Student: A tyrosine on one of the target's helices touches both the first and last helices of this 63-residue minibinder. The target is a carboxymuconolactone decarboxylase-like domain-containing protein from Alphaproteobacteria.

Target sequence: MAESPRDKGLALFAEIYGEDMARTTREHMESNTAFGAKQTEWTIDFAFGEVWSRDGLERKMRSCAVLGMLIASRAYDEIVYHTRMGLKNGLTRQELEEIFYSAIPYAGFPAAQSAKKAMLEAFAQIDAETARSQPPPR

Starting binder: PSEFVRKNKDFVDQLISLLRVAHKKNGEMSARIEELVKKVEEGGSAEAKESFGELFDIMLNSL

Predicted structure:
């Protein structure tokens, strides 16, 4: 039977962020009555379930396109999240550096510079997470 | 810490860390995150769960 957009979106979310995170997301969405709850649902159902799940572009390449748009829009917070997602989708840190360079002539030095900062923050956070998953120092 | 925080410590810590890093340059969002973090860490289980849900929405709405 064909998967629903919700099922596709949560499956992809699990592949990127892990099964525990995906299960928590499903449970949260089922009980969420907050202002804007539909936006959260459409992140899973539409962005992940209907766009990111498409076969027409490799996820790595889709991450490049999304990062380019976010950099041009100066969406610093979202660049942090999508740098992490890009790495999960197969981008290397060297390839992310090339995306930053590409942004210089087409988004401008200030927007590209902000993207570099966002990428470096994402790398630092990932490195800190790696250290946390090791036995902590006493 | 409340029962909610104890049972979900790893997820709570990881989400809070990510939110702080991702929204570092957004002063309004950073202030909101710290307000919510305070409720998560100091509140009873019901308040902590509700405030964590709002933190979780901040992440999901940014993806």
């Amino acid at each position: 039977m064909a998967e629903s957009p919700r099922d596709k979106g949560l499956a992809l979310f699990a592949e990127i962020y892990g099964e525990d995170m995906a299960r928590t997301t499903r449970e949260h969405m089922e009980s969420n009555t907050a202002f804007g709850a539909k936006q959260t649902e459409w992140t899973i159902d539409f962005a992940f379930g209907e766009v990111w799940s498409r076969d027409g572009l490799e996820r790595k390449m889709r991450s490049c396109a999304v990062l380019g748009m976010l950099i041009a829009s100066r969406a610093y917070d979202e660049i942090v999240y999508h740098t992490r997602m890009g790495l999960k989708n197969g981008l290397t840190r060297q390839e992310l550096e090339e995306i930053f360079y590409s942004a210089i002539p087409y988004a401008g030095f200030p927007a590209a510079q902000s993207a570099k900062k966002a990428m470096l923050e994402a790398f630092a956070q990932i490195d800190a997470e790696t250290a946390r998953s090791q036995p902590p120092p006493r | 810490p409340s029962e909610f925080v104890r049972k979900n410590k790893d997820f709570v810590d990881q989400l809070i860390s990510l939110l702080r890093v991702a929204h570092k340059k957004n002063g309004e969002m950073s202030a909101r995150i710290e307000e919510l973090v305070k409720k998560v860490e100091e509140g009873g289980s019901a308040e902590a769960k509700e405030s964590f849900g709002e933190l979780f929405d901040i992440m999901l709405n940014s993806l």

Tutor: That is the target's Tyr81, whose ring offers a packing surface and whose hydroxyl can form hydrogen bonds. However plausible they sound, all the structures and binding effects here are computed, not measured.

Student: What happens to binding in the F11A variant?

Tutor: It likely goes up a great deal. In the binder's first helix, Phe11 rests against the target's Asp20, while alanine also sits against target Met21 and Thr24. Binder Asn8 gains a hydrogen bond to target Arg23. Some contacts elsewhere are lost, but removing the ring may let the helix settle closer. This variant becomes the current lead.

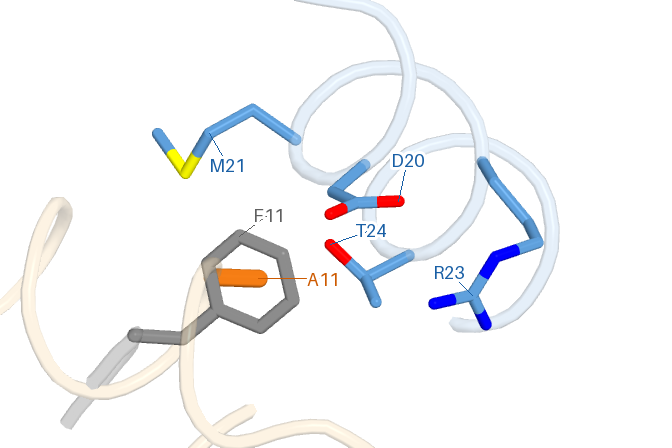
F11A beside target Asp20, Met21, Arg23 and Thr24, with the old side chain gray, the new one orange and target residues blue. The close-ups each come from a single predicted structure, whose polar contacts are dashed; some don't hold up in repeat predictions, and the text doesn't count them.

Student: Can you tell me how binding shifts, if at all, with L19Y?

Tutor: It is predicted to shift sharply downward. Leu19, in the binder's first helix, only grazes target Tyr81, and the variant has no reliable bound arrangement. Perhaps there is too little room for a ring.

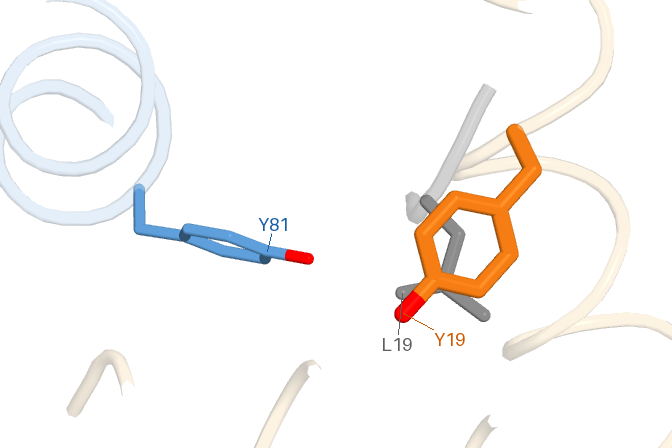
L19Y laid onto the earlier design's pose, beside target Tyr81.

Student: Does F56V show enhanced affinity over the current lead?

Tutor: No, predicted affinity is comparable. Phe56, in the binder's third helix, touches target Met21, Thr24, Thr25 and His28. Valine keeps only His28, but binder Phe52 now meets Thr24, which may compensate. The current lead keeps Phe56.

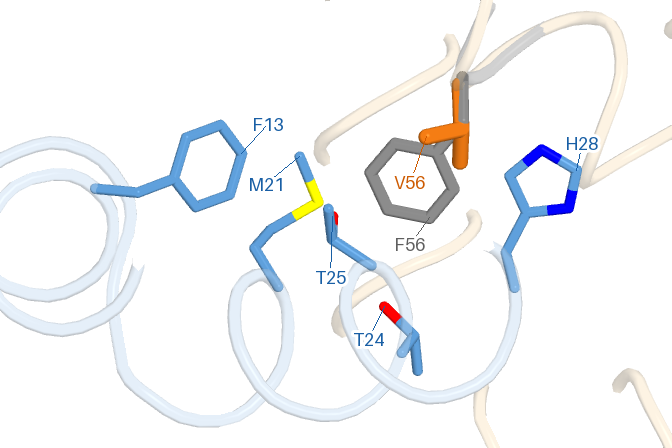
F56V with target Met21, Thr24, Thr25 and His28.

Student: If the current lead acquires H23K, which way does binding move?

Tutor: Far downward, most likely. His23, in the binder's first helix, lies against target Asp77 and Tyr81 and hydrogen-bonds to both. With lysine, the binder cannot be placed confidently. A positive charge might seem to suit Asp77, but a flexible chain apparently cannot replace the ring's shape and bonding geometry.

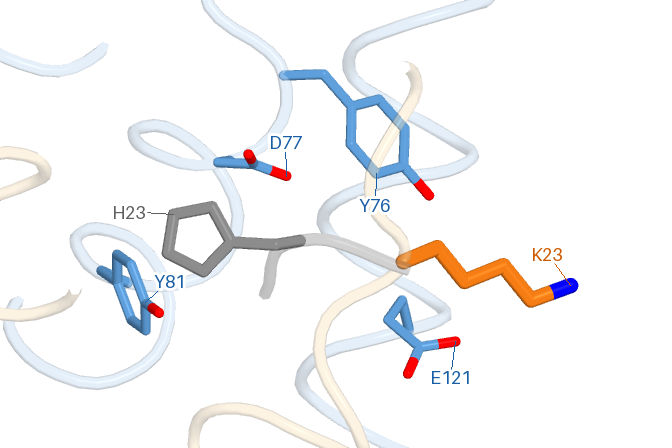
H23K with target Tyr76, Asp77, Tyr81 and Glu121.

Student: What happens to affinity when G53T is introduced?

Tutor: Predicted affinity falls. In the binder's third helix, the backbone of Gly53 hydrogen-bonds to target His28. Threonine presses against that histidine instead, and binder Asn8 loses its bond to target Arg23. The added bulk may nudge the binder out of position.

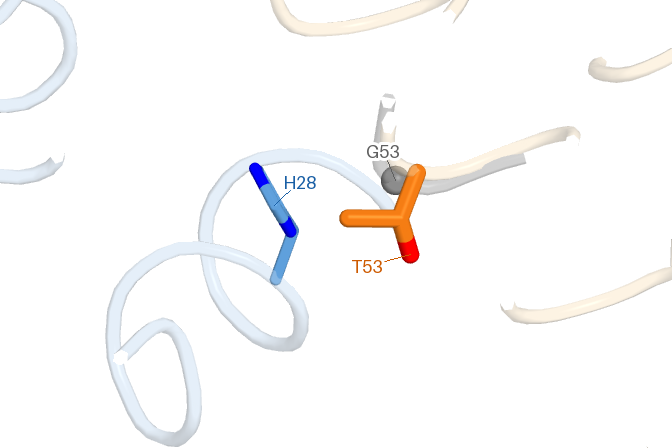
G53T beside target His28.

Student: What does L19W do to binding?

Tutor: It likely goes down steeply. Binder Leu19's light touch on target Tyr81 gives way to a complex too uncertain to interpret. Together with the tyrosine trial, this suggests that a sparse contact need not mean spare room for an aromatic group.

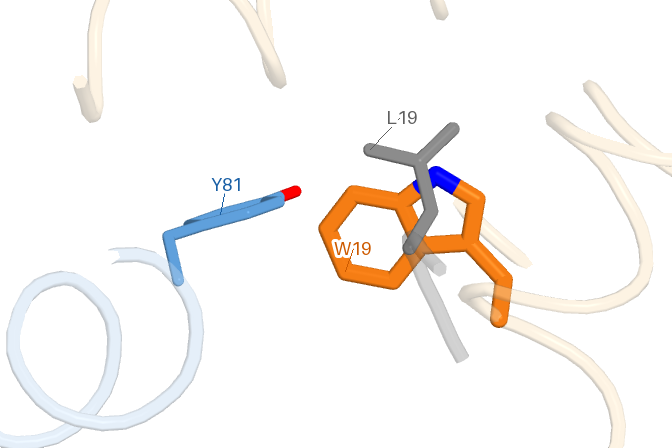
L19W laid onto the earlier design's pose, beside target Tyr81.

Student: How does binding shift, if at all, with M59V?

Tutor: The predicted shift is strongly downward. Met59, in the binder's third helix, nestles among target Phe13, Tyr17, Met21 and Tyr81. No dependable complex emerges with valine, which is probably too short and rigid to fill that hydrophobic cluster.

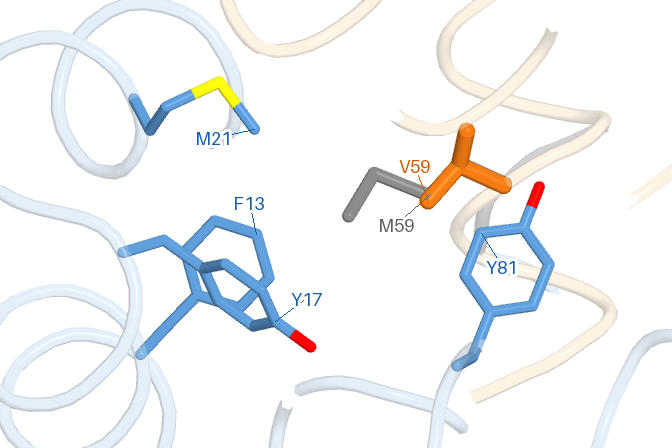
M59V with target Phe13, Tyr17, Met21 and Tyr81.

Student: Does L63D enhance affinity over the current lead?

Tutor: No, predicted affinity is greatly diminished. The binder's terminal Leu63 lies among target Phe13, Tyr17, Phe48 and Tyr81, with its backbone hydrogen-bonded to target His82. Aspartate leaves the binding mode unresolved, plausibly because burying a charge among aromatic rings is costly.

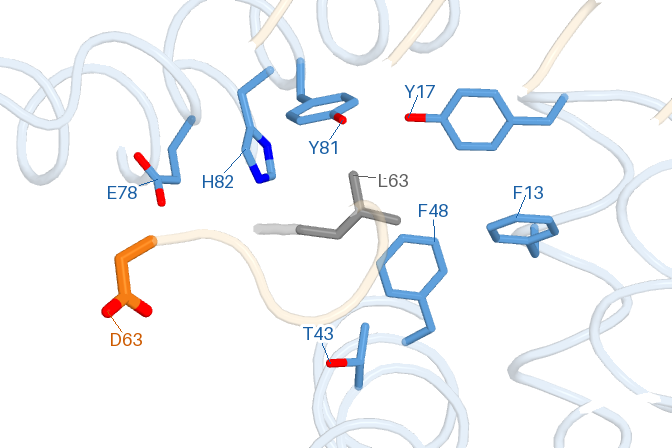
L63D laid onto the earlier design's pose, with target Phe13, Tyr17, Phe48, Tyr81 and His82.

Student: Suppose the current lead acquires A11Y. Where does binding go?

Tutor: A long way down, most likely. Tyrosine touches target Asp20, Met21 and Thr24 just as alanine does, but binder Asn8 loses its contacts with target Arg23 and Thr24. Those are also absent with phenylalanine at position 11, so a ring may hold this end of the helix away.

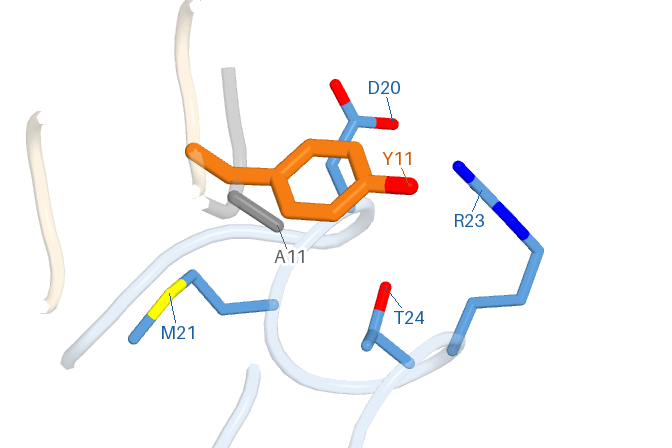
A11Y with target Asp20, Met21, Arg23 and Thr24.

Student: What happens to affinity with K25R?

Tutor: Computed affinity falls. Lys25, in the loop after the binder's first helix, leans on target Tyr76. Arginine keeps that contact but brings its positive charge near target Lys117. Repulsion may contribute, although hydrogen bonds gained elsewhere make the explanation uncertain.

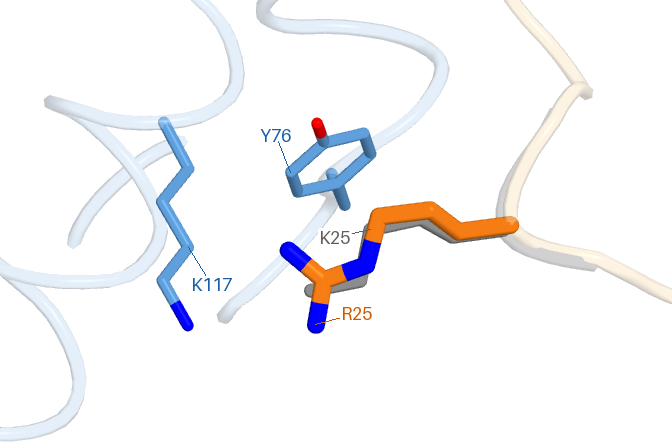
K25R with target Tyr76 and Lys117.

Student: What becomes of binding in the L60Q variant?

Tutor: It likely drops a great deal. Leu60, in the binder's third helix, fits against target Thr25, Thr40, Thr43 and Ile44, and its backbone hydrogen-bonds to Thr43. Glutamine yields no trustworthy placement. Threonines carry methyl groups as well as hydroxyls, so this pocket may be too nonpolar for an amide.

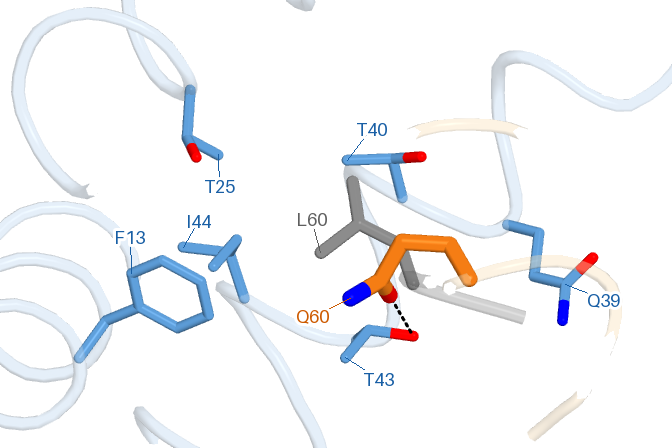
L60Q with target Thr25, Thr40, Thr43 and Ile44.

Student: Can you tell me whether binding shifts with K25I?

Tutor: It shifts far downward in the prediction. Isoleucine touches target Tyr76 just as lysine does, so the contacts don't explain the loss.

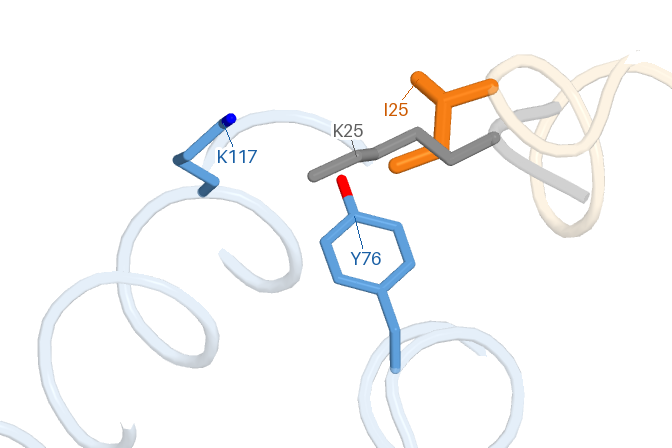
K25I with target Tyr76 and Lys117.

Student: Does N26L show enhanced affinity over the current lead?

Tutor: No, expected affinity is much diminished. The binder's loop residue Asn26 only brushes target Asp77 in the current lead, though it hydrogen-bonds there in some variants. With leucine, the docking is uncertain. A small polar side chain may better suit both the turn and the neighboring acid.

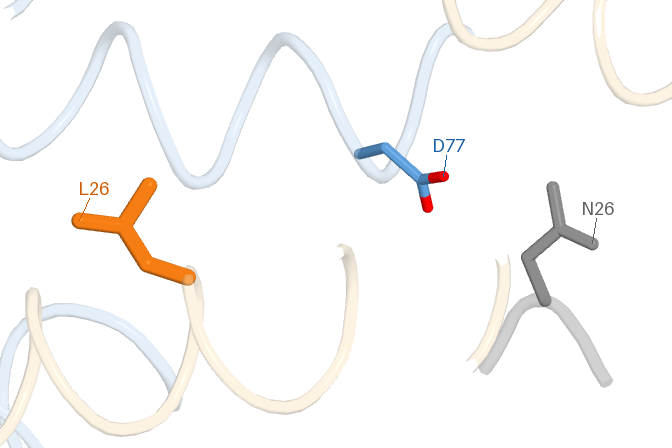
N26L laid onto the earlier design's pose, beside target Asp77.

Student: If the current lead takes on A22K, which direction does binding move?

Tutor: Sharply downward, most likely. Ala22, in the binder's first helix, tucks against target Val80 and Tyr81. The lysine variant finds no convincing fit, probably because this snug, nonpolar spot cannot house a long, charged chain.

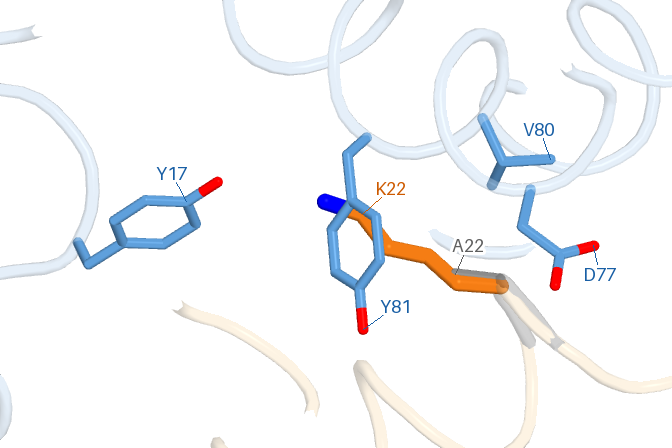
A22K laid onto the earlier design's pose, with target Tyr17, Asp77, Val80 and Tyr81.

Student: What happens to affinity when F56L is introduced?

Tutor: Predicted affinity rises. Leucine keeps target His28 and gives up the ring's other contacts, while binder Phe52 reaches target Thr24 and binder Leu60 reaches target Phe13. Valine makes a similar trade without a gain, so leucine may be better shaped to let its neighbors settle. F56L joins F11A in the current lead.

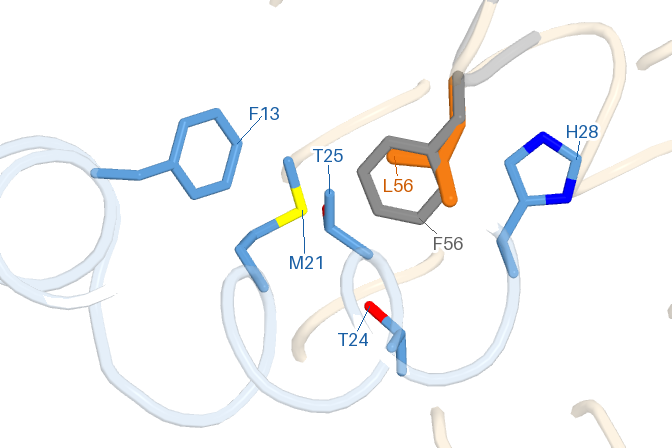
F56L with target Phe13, Met21, Thr24, Thr25 and His28.

Student: What happens to binding in the M29K variant?

Tutor: It likely goes up. Met29, in the binder's second helix, has no lasting contact with the target, whereas lysine just reaches target Asp77. Opposite charges attract without close packing, which could explain the gain. The current lead now carries M29K too.

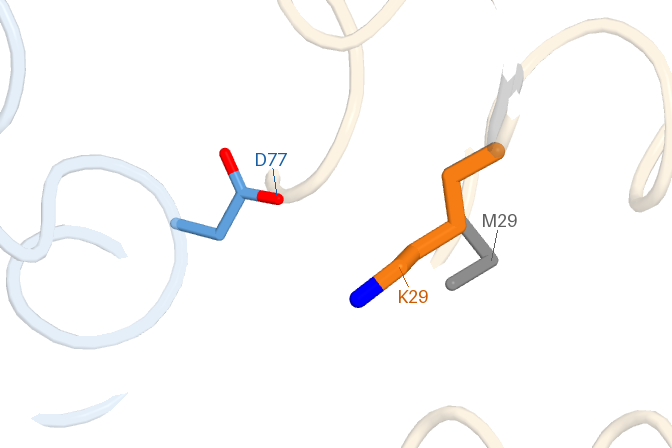
M29K beside target Asp77.

Student: How does binding shift, if at all, with L63V?

Tutor: It isn't predicted to shift appreciably. Valine loses target Phe13 but keeps target Tyr17, Phe48 and Tyr81, plus the backbone bond to His82. Unlike aspartate, it preserves the nonpolar character this pocket seems to need. The current lead retains Leu63.

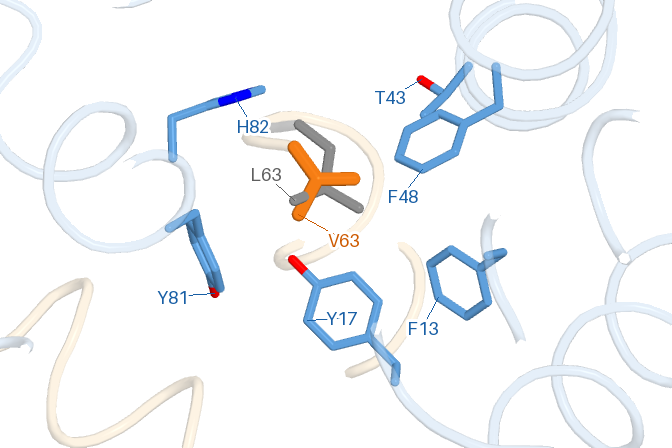
L63V with target Phe13, Tyr17, Phe48, Tyr81 and His82.

Student: Does N61M enhance affinity over the current lead?

Tutor: No, modelled affinity is comparable. Asn61, in the binder's third helix, touches target Gln39 and hydrogen-bonds to target Thr40. Methionine lies against both without that bond, while binder Ser62 gains one to target Glu78. These effects may cancel, and Asn61 stays.

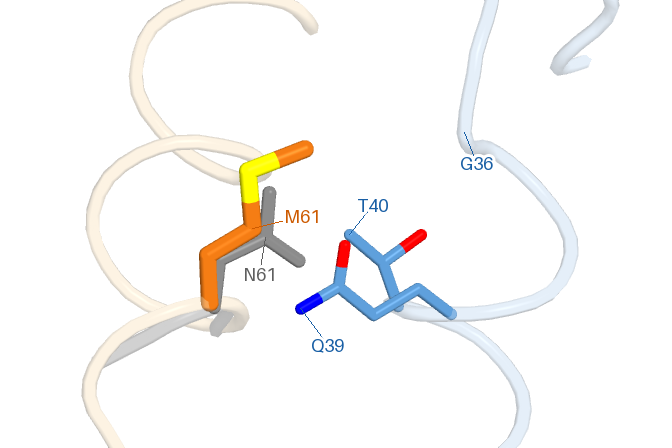
N61M with target Gly36, Gln39 and Thr40.

Student: If the current lead acquires K25F, where does binding move?

Tutor: Probably nowhere; it stays about flat. Phenylalanine keeps the contact with target Tyr76 and rests against target Lys117, where lysine places a like charge. Binder Asn26 also gains a hydrogen bond to target Asp77, yet no clear advantage follows, so Lys25 stays.

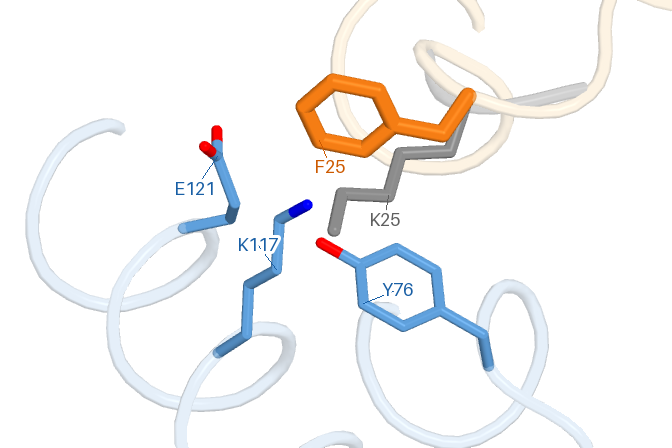
K25F with target Tyr76, Lys117 and Glu121.

Student: Which design comes out best overall?

Tutor: F11A+F56L+M29K, which has a confidently modelled interface and is predicted to bind far better than the start.

Its sequence: PSEFVRKNKDAVDQLISLLRVAHKKNGEKSARIEELVKKVEEGGSAEAKESFGELLDIMLNSL

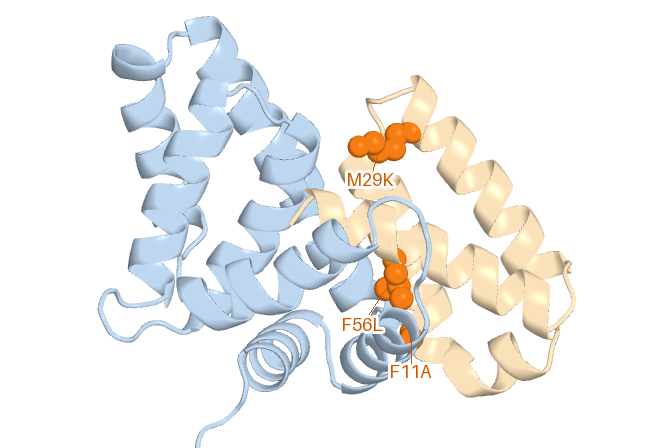
The whole final complex, with the target pale blue, the binder pale orange and side chains that differ from the start as orange spheres.

Student: So what does this target want from a binder?

Tutor: The predictions favor hydrophobic side chains at the binder's C-terminal end: Met59 reaching into the cluster around target Tyr17 and Tyr81, Leu60 in the threonine-lined pocket, and leucine or valine at 63. They also favor small binder residues where the helices approach closely, namely Ala11, Ala22 and Gly53, and leucine over phenylalanine at 56.

Near target Asp77, they prefer polar partners: binder His23 for hydrogen bonds, Asn26 in the loop and Lys29 for a complementary charge. Binder position 61 accepts asparagine or methionine. Position 25 accepts lysine or phenylalanine but fares worse with arginine and far worse with isoleucine, following no simple rule.

In the binder, the predictions argue against aromatic rings at 11 and 19, lysine at 22 or 23, leucine at 26, threonine at 53, a short branched chain at 59, and an amide at 60 or an acid at 63.